The target was a putative transcriptional regulator from Bacillales.

Target sequence: MKKEKRWILIELRKNMSMSQKDVVTTLREDFGIKITDSYYGMIEQGVRNPSLKLALSIAKIFNSNPEEIFFKQKYNKTLCGREVI

Starting minibinder: QSLEAEQFEVMLRVLSRELGIDLSKAASKGGLKKVVKEIYKKMKKSDSPKVNYLKSMIAGGNPDEPENPDNPDAPEAYYAIDSFWKKMMKAIDQ

The predicted pose of the binder on its target:
Amino acid sequence: MKKEKRWILIELRKNMSMSQKDVVTTLREDFGIKITDSYYGMIEQGVRNPSLKLALSIAKIFNSNPEEIFFKQKYNKTLCGREVI
Amino acid sequence: QSLEAEQFEVMLRVLSRELGIDLSKAASKGGLKKVVKEIYKKMKKSDSPKVNYLKSMIAGGNPDEPENPDNPDAPEAYYAIDSFWKKMMKAIDQ
């Protein structure tokens, strides 16, 4: 799989005027998730894949759809909202 | 809604879509268990790059070893994926 910067993640963070350190602090304080600034930066650069728990927590910080950030598909844009089981 | 339940829901939705598995029968406990078992079976047999990406997210990267590449075929990944599915089945049984 080709590694690619997660531009939507970077844009969401900047739109909220948050540094990478601010996100890491929020993850620790609000979600009990301890990661380094460097590790979060690698997630934004597409070098590392987050755990599912981390991915959902990041999406909650940005009040955004985790599928748009982490699960995007190239051929079928049916990601317009939450499907419930 | 717990964060664990959200993880199960998201992964069922995304994997079922990728694997072509119908979620319409998952409204009952018995139907949900059958769908979860079918997803697990097909996921384990898939070589798809997207399925491998989803496996890596279930297995989780190691945040303490940032140079360690995400590898869904590592022995540790198999354990983590199996554990995730066992937790999901247990949650369904209540």

Every structure and binding effect I describe was computed, and none was measured.

## Mutant 1

The way I saw it, p.Val10Phe with p.Asn68Glu was a predicted loss for binding. In binder helix 1, Val10 had rested against target Phe71; the larger ring instead reached target Leu52, Leu56, Pro66 and Glu67. The binder's loop residue Glu68 made a backbone hydrogen bond to target Arg48. The pose shifted, and the added contacts did not pay off.

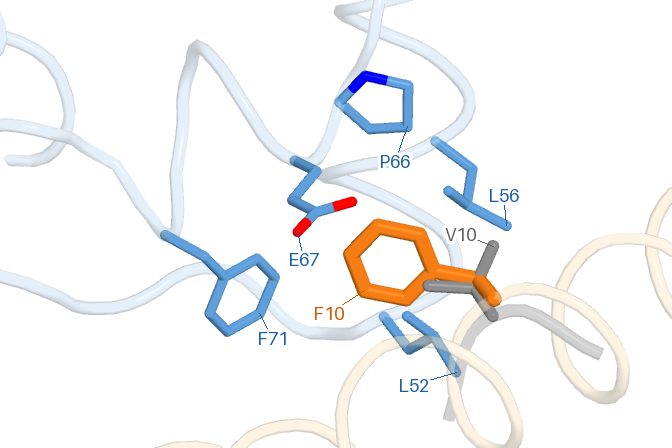
Here is p.Val10Phe, old side chain gray and new orange, with target Leu52, Leu56, Pro66, Glu67 and Phe71 in blue. The close-ups each come from a single predicted structure, whose polar contacts are dashed; only those that persist from model to model count as bonds in the text.

## Mutant 2

A note on p.Tyr53Ile: it left predicted affinity about as it was. In binder helix 3, tyrosine had touched target Asn49 and hydrogen-bonded to target Arg6 and the Phe70 backbone. Isoleucine traded these for nonpolar contact with target Phe71, suggesting that those bonds were replaceable. The parent sequence stayed.

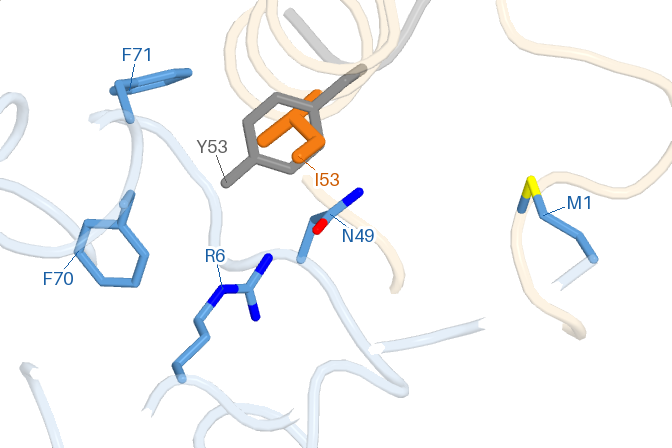
Here is p.Tyr53Ile near target Arg6, Asn49, Phe70 and Phe71.

## Mutant 3

With p.Val10Phe alone versus the parent sequence, the predicted binding advantage went to the parent. The ring kept target Phe71 and added target Leu52, Leu56, Pro66 and Glu67, but the pose moved. I inferred that this interface, as it stood, accommodated the bulk poorly.

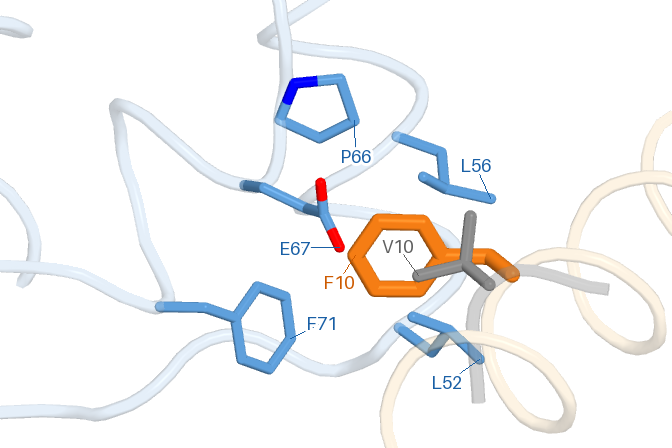
We see p.Val10Phe among target Leu52, Leu56, Pro66, Glu67 and Phe71.

## Mutant 4

Given p.Val10Phe and p.Gly60Gln, binding was expected to diminish. The binder's loop residue Gly60 had only grazed target Ser51, whereas glutamine lay against it and target Asn49. The ring occupied the same patch as before, and binder Arg13 lost its salt bridge to target Glu67, a possible further cost.

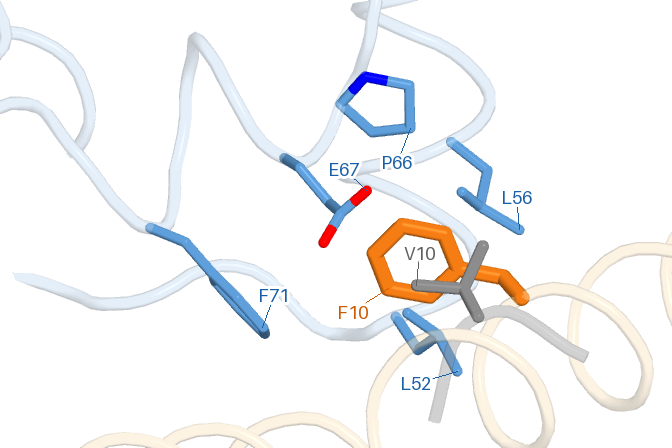
This view shows p.Val10Phe with target Leu52, Leu56, Pro66, Glu67 and Phe71.

## Mutant 5

For p.Val10Phe, p.Tyr40Leu and p.Tyr53Ile, the computed call was weaker binding than the parent sequence. Binder Phe10 and Ile53 both leaned on target Phe71, and the tyrosine's hydrogen bonds were gone. Binder position 40, in helix 2, made no lasting contact either way. The companion edits did not rescue the ring.

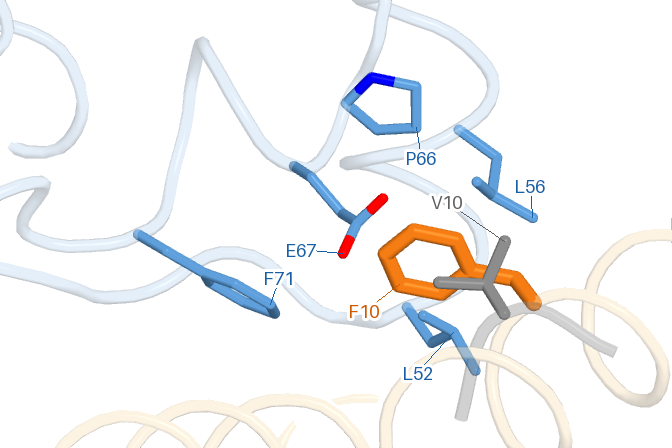
Target Leu52, Leu56, Pro66, Glu67 and Phe71 frame p.Val10Phe.

## Mutant 6

To my eye, p.Glu67Gly was a non-event for predicted binding. The pose shifted, but this binder loop position held no steady target contact before or after, which probably explained why losing its charge mattered so little.

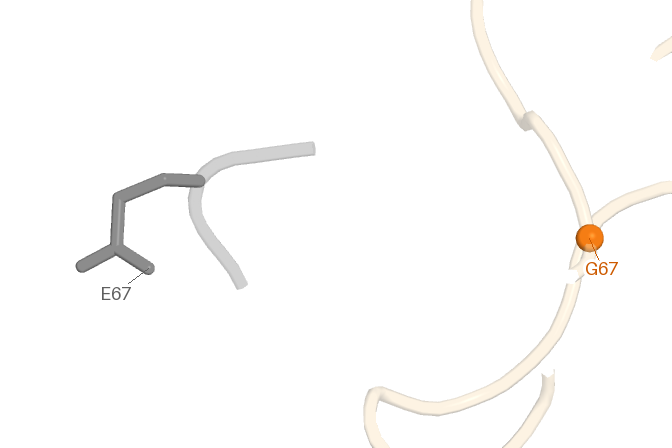
Here is p.Glu67Gly, the old binder overlaid on the new pose, with no target residue close enough to draw.

## Mutant 7

As for p.Val10Phe, p.Glu38Lys and p.Gly60Gln, together they weakened predicted affinity sharply. Binder Phe10 covered its usual patch and binder Gln60 hydrogen-bonded to target Tyr39, while binder Val14 lost target Phe71. The charge reversal in binder helix 2 had no steady target partner. These contacts did not explain so large a drop.

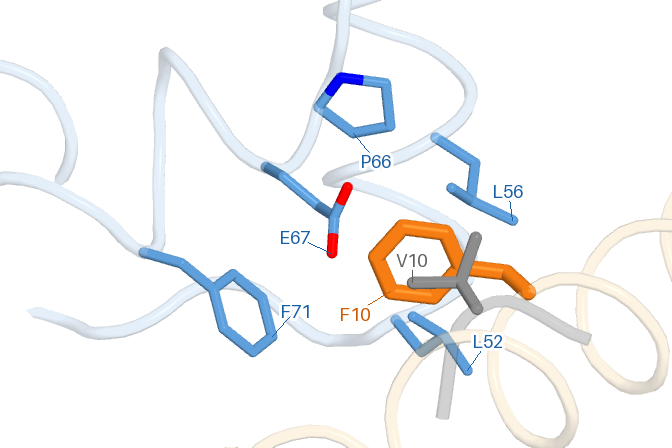
We see p.Val10Phe beside target Leu52, Leu56, Pro66, Glu67 and Phe71.

## Mutant 8

Between p.Gln7Ala and the parent sequence, modelled binding favored the parent. From binder helix 1, glutamine had stretched across target Leu52, Lys53 and Leu56; alanine reached only Leu52. Even a polar side chain offers carbon surface for packing, and that reach seemed to matter.

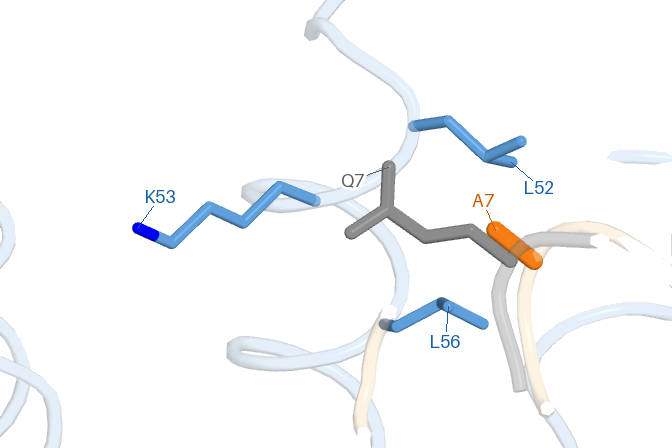
Here is p.Gln7Ala facing target Leu52, Lys53 and Leu56.

## Mutant 9

Given p.Gln7Asn, expected binding was greatly diminished. Asparagine kept the amide on a chain one carbon shorter, perhaps bringing polarity to where glutamine had packed against the target's leucines. No reliable pose emerged, so that remained a guess.

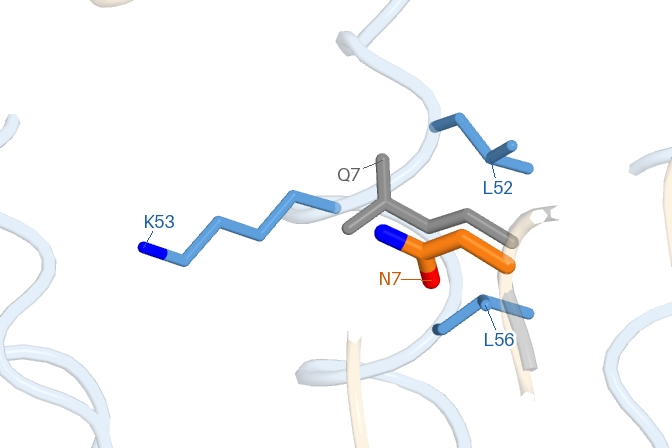
This view shows p.Gln7Asn with target Leu52, Lys53 and Leu56.

## Mutant 10

For p.Val14Phe with p.Glu65Leu, the prediction was weakened binding relative to the parent sequence. In binder helix 1, phenylalanine met target Glu67 and Phe71 just as valine had, adding bulk without new partners. In the binder's loop, leucine lost glutamate's faint touch on target Arg48. Either edit could have been responsible.

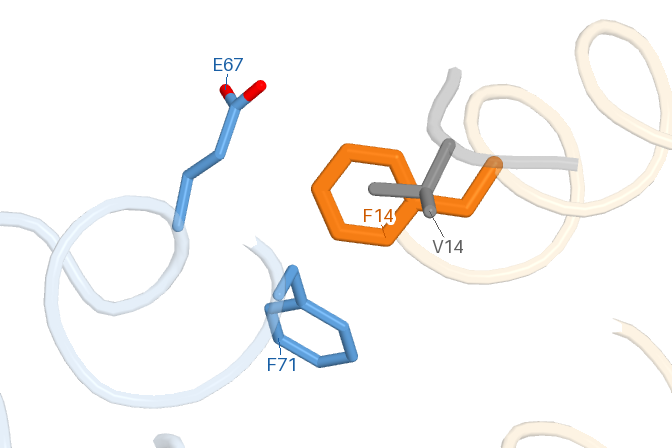
Here is p.Val14Phe beside target Glu67 and Phe71.

## Mutant 11

As I read it, combining p.Tyr53Ile, p.Gly60Gln and p.Asp73Asn was a loss for modelled binding. Binder Ile53 again exchanged hydrogen bonds for target Phe71, binder Gln60 bonded to the backbone of target Asn49, and binder loop position 73 stayed unengaged. The contacts lost elsewhere had also vanished with p.Tyr53Ile alone, so they did not explain the decline.

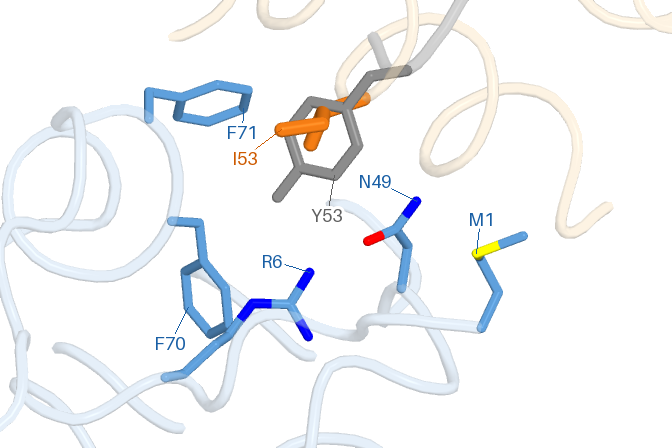
We see p.Tyr53Ile with target Arg6, Asn49, Phe70 and Phe71.

## Mutant 12

A note on p.Leu54Ala: it improved predicted affinity. Leucine in binder helix 3 had pressed against target Phe71, which alanine merely brushed. The pose shifted, bringing binder Tyr53 onto target Phe71 and binder Met57 onto target Phe70. Removing bulk may have let the neighbors settle in. This mutant became the parent sequence.

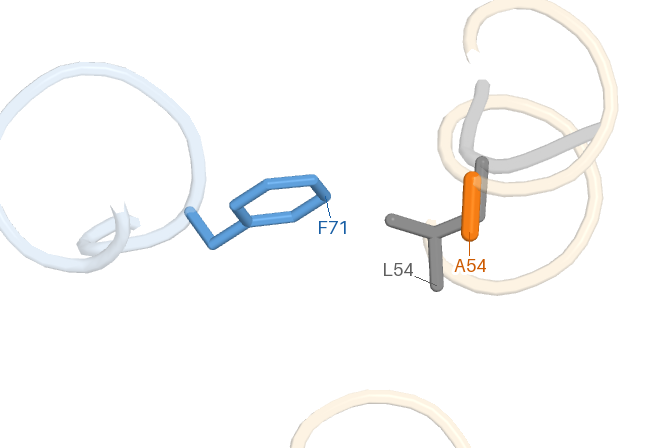
Here is p.Leu54Ala next to target Phe71.

## Mutant 13

With p.Leu3Pro, p.Val14Ala and p.Pro63Ile set against the parent sequence, the parent had the predicted binding advantage. Binder position 3 lost target Lys53 and Leu56, binder position 14 lost target Glu67, and binder loop position 63 kept target Tyr39. I suspected thinner packing along helix 1, though no edit was isolated.

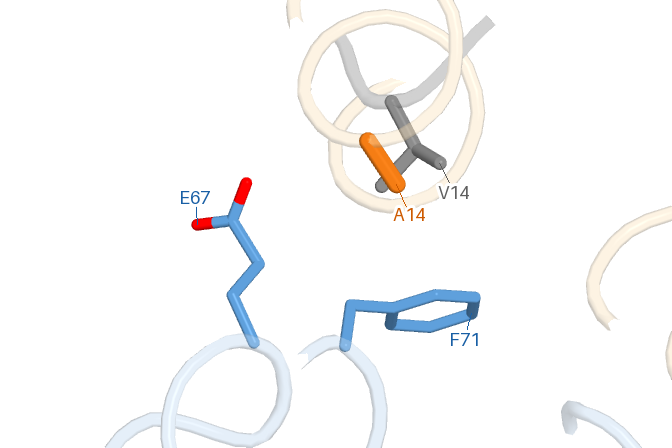
This view shows p.Val14Ala with target Glu67 and Phe71.

## Mutant 14

Given p.Pro63Phe, expected binding was essentially unaltered. The binder's loop proline had rested on target Tyr39, while phenylalanine found no steady partner. That contact seemed dispensable here, and the edit was not kept.

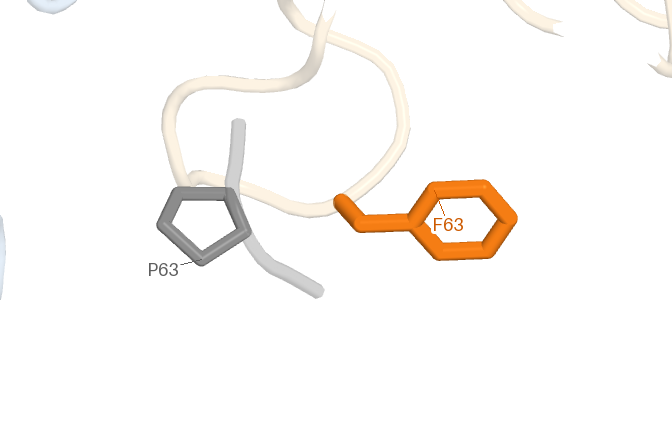
Here is p.Pro63Phe, the old binder overlaid on the new pose, with no target residue near enough to show.

## Mutant 15

For p.Tyr53Ile with p.Asn68Glu, the computed call was improved binding over the parent sequence. Binder Ile53 gave up tyrosine's hydrogen bonds but retained target Asn49 and Phe71. Binder Glu68 gained a backbone hydrogen bond to target Arg48, and binder Lys50 bonded to the backbone of target Phe71.

The isoleucine had been neutral in the starting design, so the gain may have depended on its partner edit, on binder Ala54, or on both. The pair was carried forward.

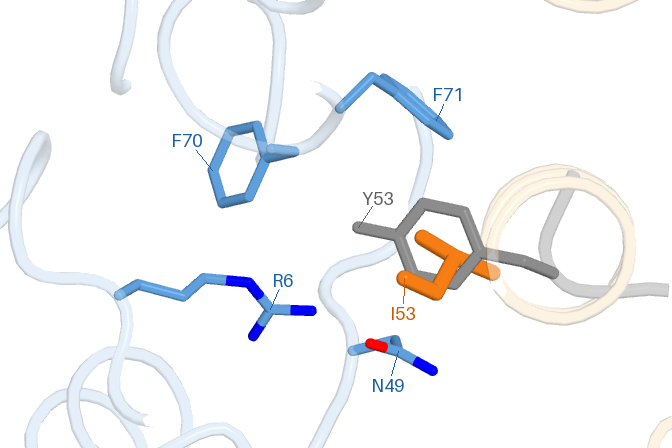
Target Arg6, Asn49, Phe70 and Phe71 frame p.Tyr53Ile.

## Mutant 16

The way I saw it, p.Ser56His was a predicted loss for binding. From binder helix 3, both serine and histidine touched and hydrogen-bonded to target Asn49. The ring may have fitted less comfortably, but the contacts offered no explanation.

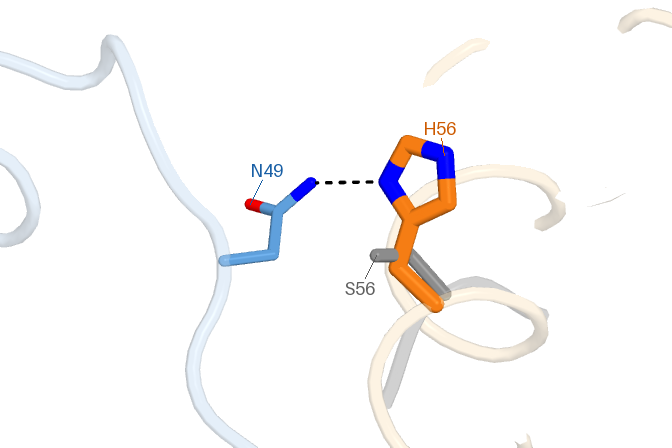
Here is p.Ser56His beside target Asn49.

## Mutant 17

As for p.Gly60Thr, p.Asp70Ser and p.Phe84Val, they greatly weakened predicted affinity. Binder Thr60 settled against target Ser51, but binder loop position 70 lost its hydrogen bond to the target's Asn49 backbone. Target Leu52 lost both its packing with binder position 84, in helix 4, and its backbone hydrogen bond with binder Met57. Any of these could have contributed.

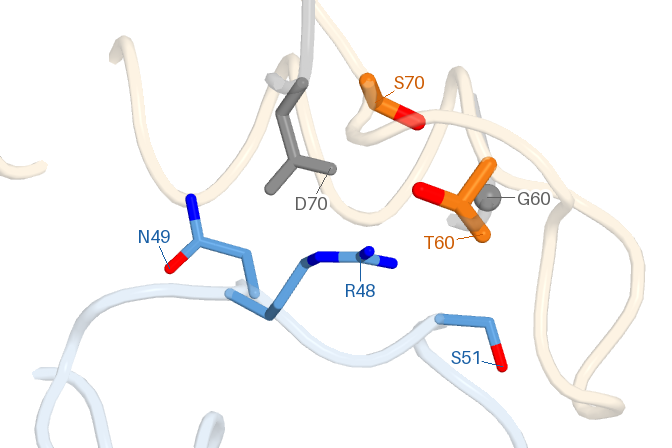
We see p.Gly60Thr and p.Asp70Ser with target Arg48, Asn49 and Ser51.

## Mutant 18

With p.Leu3Met, p.Ala5Glu and p.Val10Phe versus the parent sequence, the predicted binding advantage went to the mutant. Flexible binder Met3 reached target Leu56 as well as Lys53, while binder Glu5 made no steady contact. Binder Val10 had by now touched only target Pro66; phenylalanine added target Leu52, Leu56, Glu67 and Phe71.

Much the same ring contacts had accompanied losses earlier. Perhaps the smaller binder residues at 53 and 54 now made room, or perhaps the companion edits supplied the gain. All three entered the parent sequence.

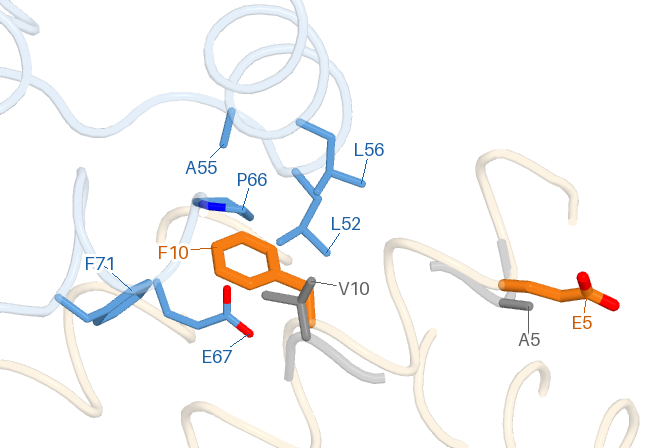
Here are p.Val10Phe and p.Ala5Glu with target Leu52, Ala55, Leu56, Pro66, Glu67 and Phe71.

## Mutant 19

Given p.Phe84Ile, binding was expected to fall steeply. The binder's ring had lain against target Leu52, a contact isoleucine did not hold, and binder Ile53 and Asp70 both let go of target Asn49. As with valine, a shorter, branched side chain apparently lacked the reach. The parent sequence stayed.

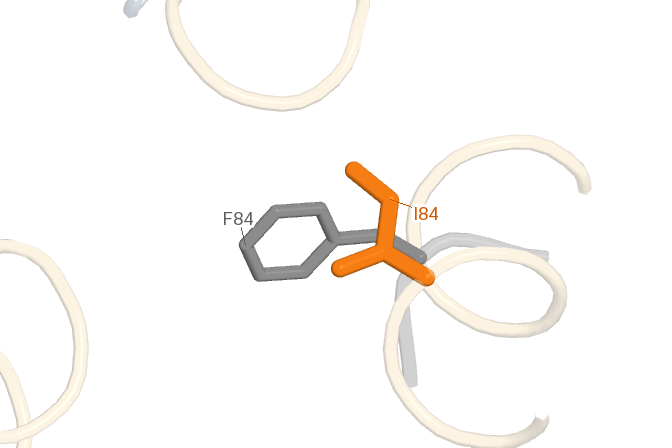
Here is p.Phe84Ile, the old binder overlaid on the new pose, with no target residue close enough to draw.

## What the predictions favored

The best design was mutant 18, predicted to bind far better than the start. It carried p.Leu3Met, p.Ala5Glu, p.Val10Phe, p.Tyr53Ile, p.Leu54Ala and p.Asn68Glu.

Final sequence: QSMEEEQFEFMLRVLSRELGIDLSKAASKGGLKKVVKEIYKKMKKSDSPKVNIAKSMIAGGNPDEPEEPDNPDAPEAYYAIDSFWKKMMKAIDQ

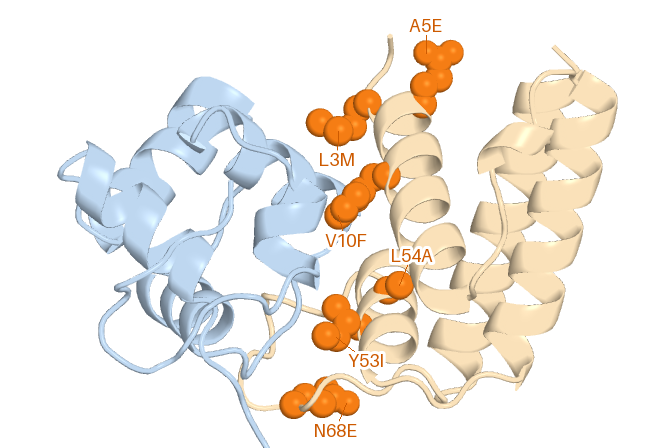
The whole final complex shows the target in pale blue, the binder in pale orange and side chains changed from the start as orange spheres.

The predictions favored a binder that covered target Leu52, Leu56 and Phe71 with well-fitted, mostly nonpolar side chains. On the binder, the clearest preferences were glutamine's length at 7, a small alanine at 54 and an aromatic ring at 84, with Met11, Val14 and Met57 completing the packing. Binder Met3, Phe10, Ile53 and Glu68 featured in gains only in combinations, after position 54 had shrunk.

Around that core, the favored design paired binder Glu6 with target Lys60 and binder Arg13 with target Glu67. Hydrogen bonds joined binder Ser56 and Asp70 to target Asn49, the binder's loop backbone to target Arg48, and binder Lys50 and Met57 to the target's backbone.

The predictions argued against shortening binder residues 7 or 84, placing histidine at 56, or introducing phenylalanine at 10 while leucine still occupied 54. Against this target, they appeared to reward side chains that fitted together more than added contact alone.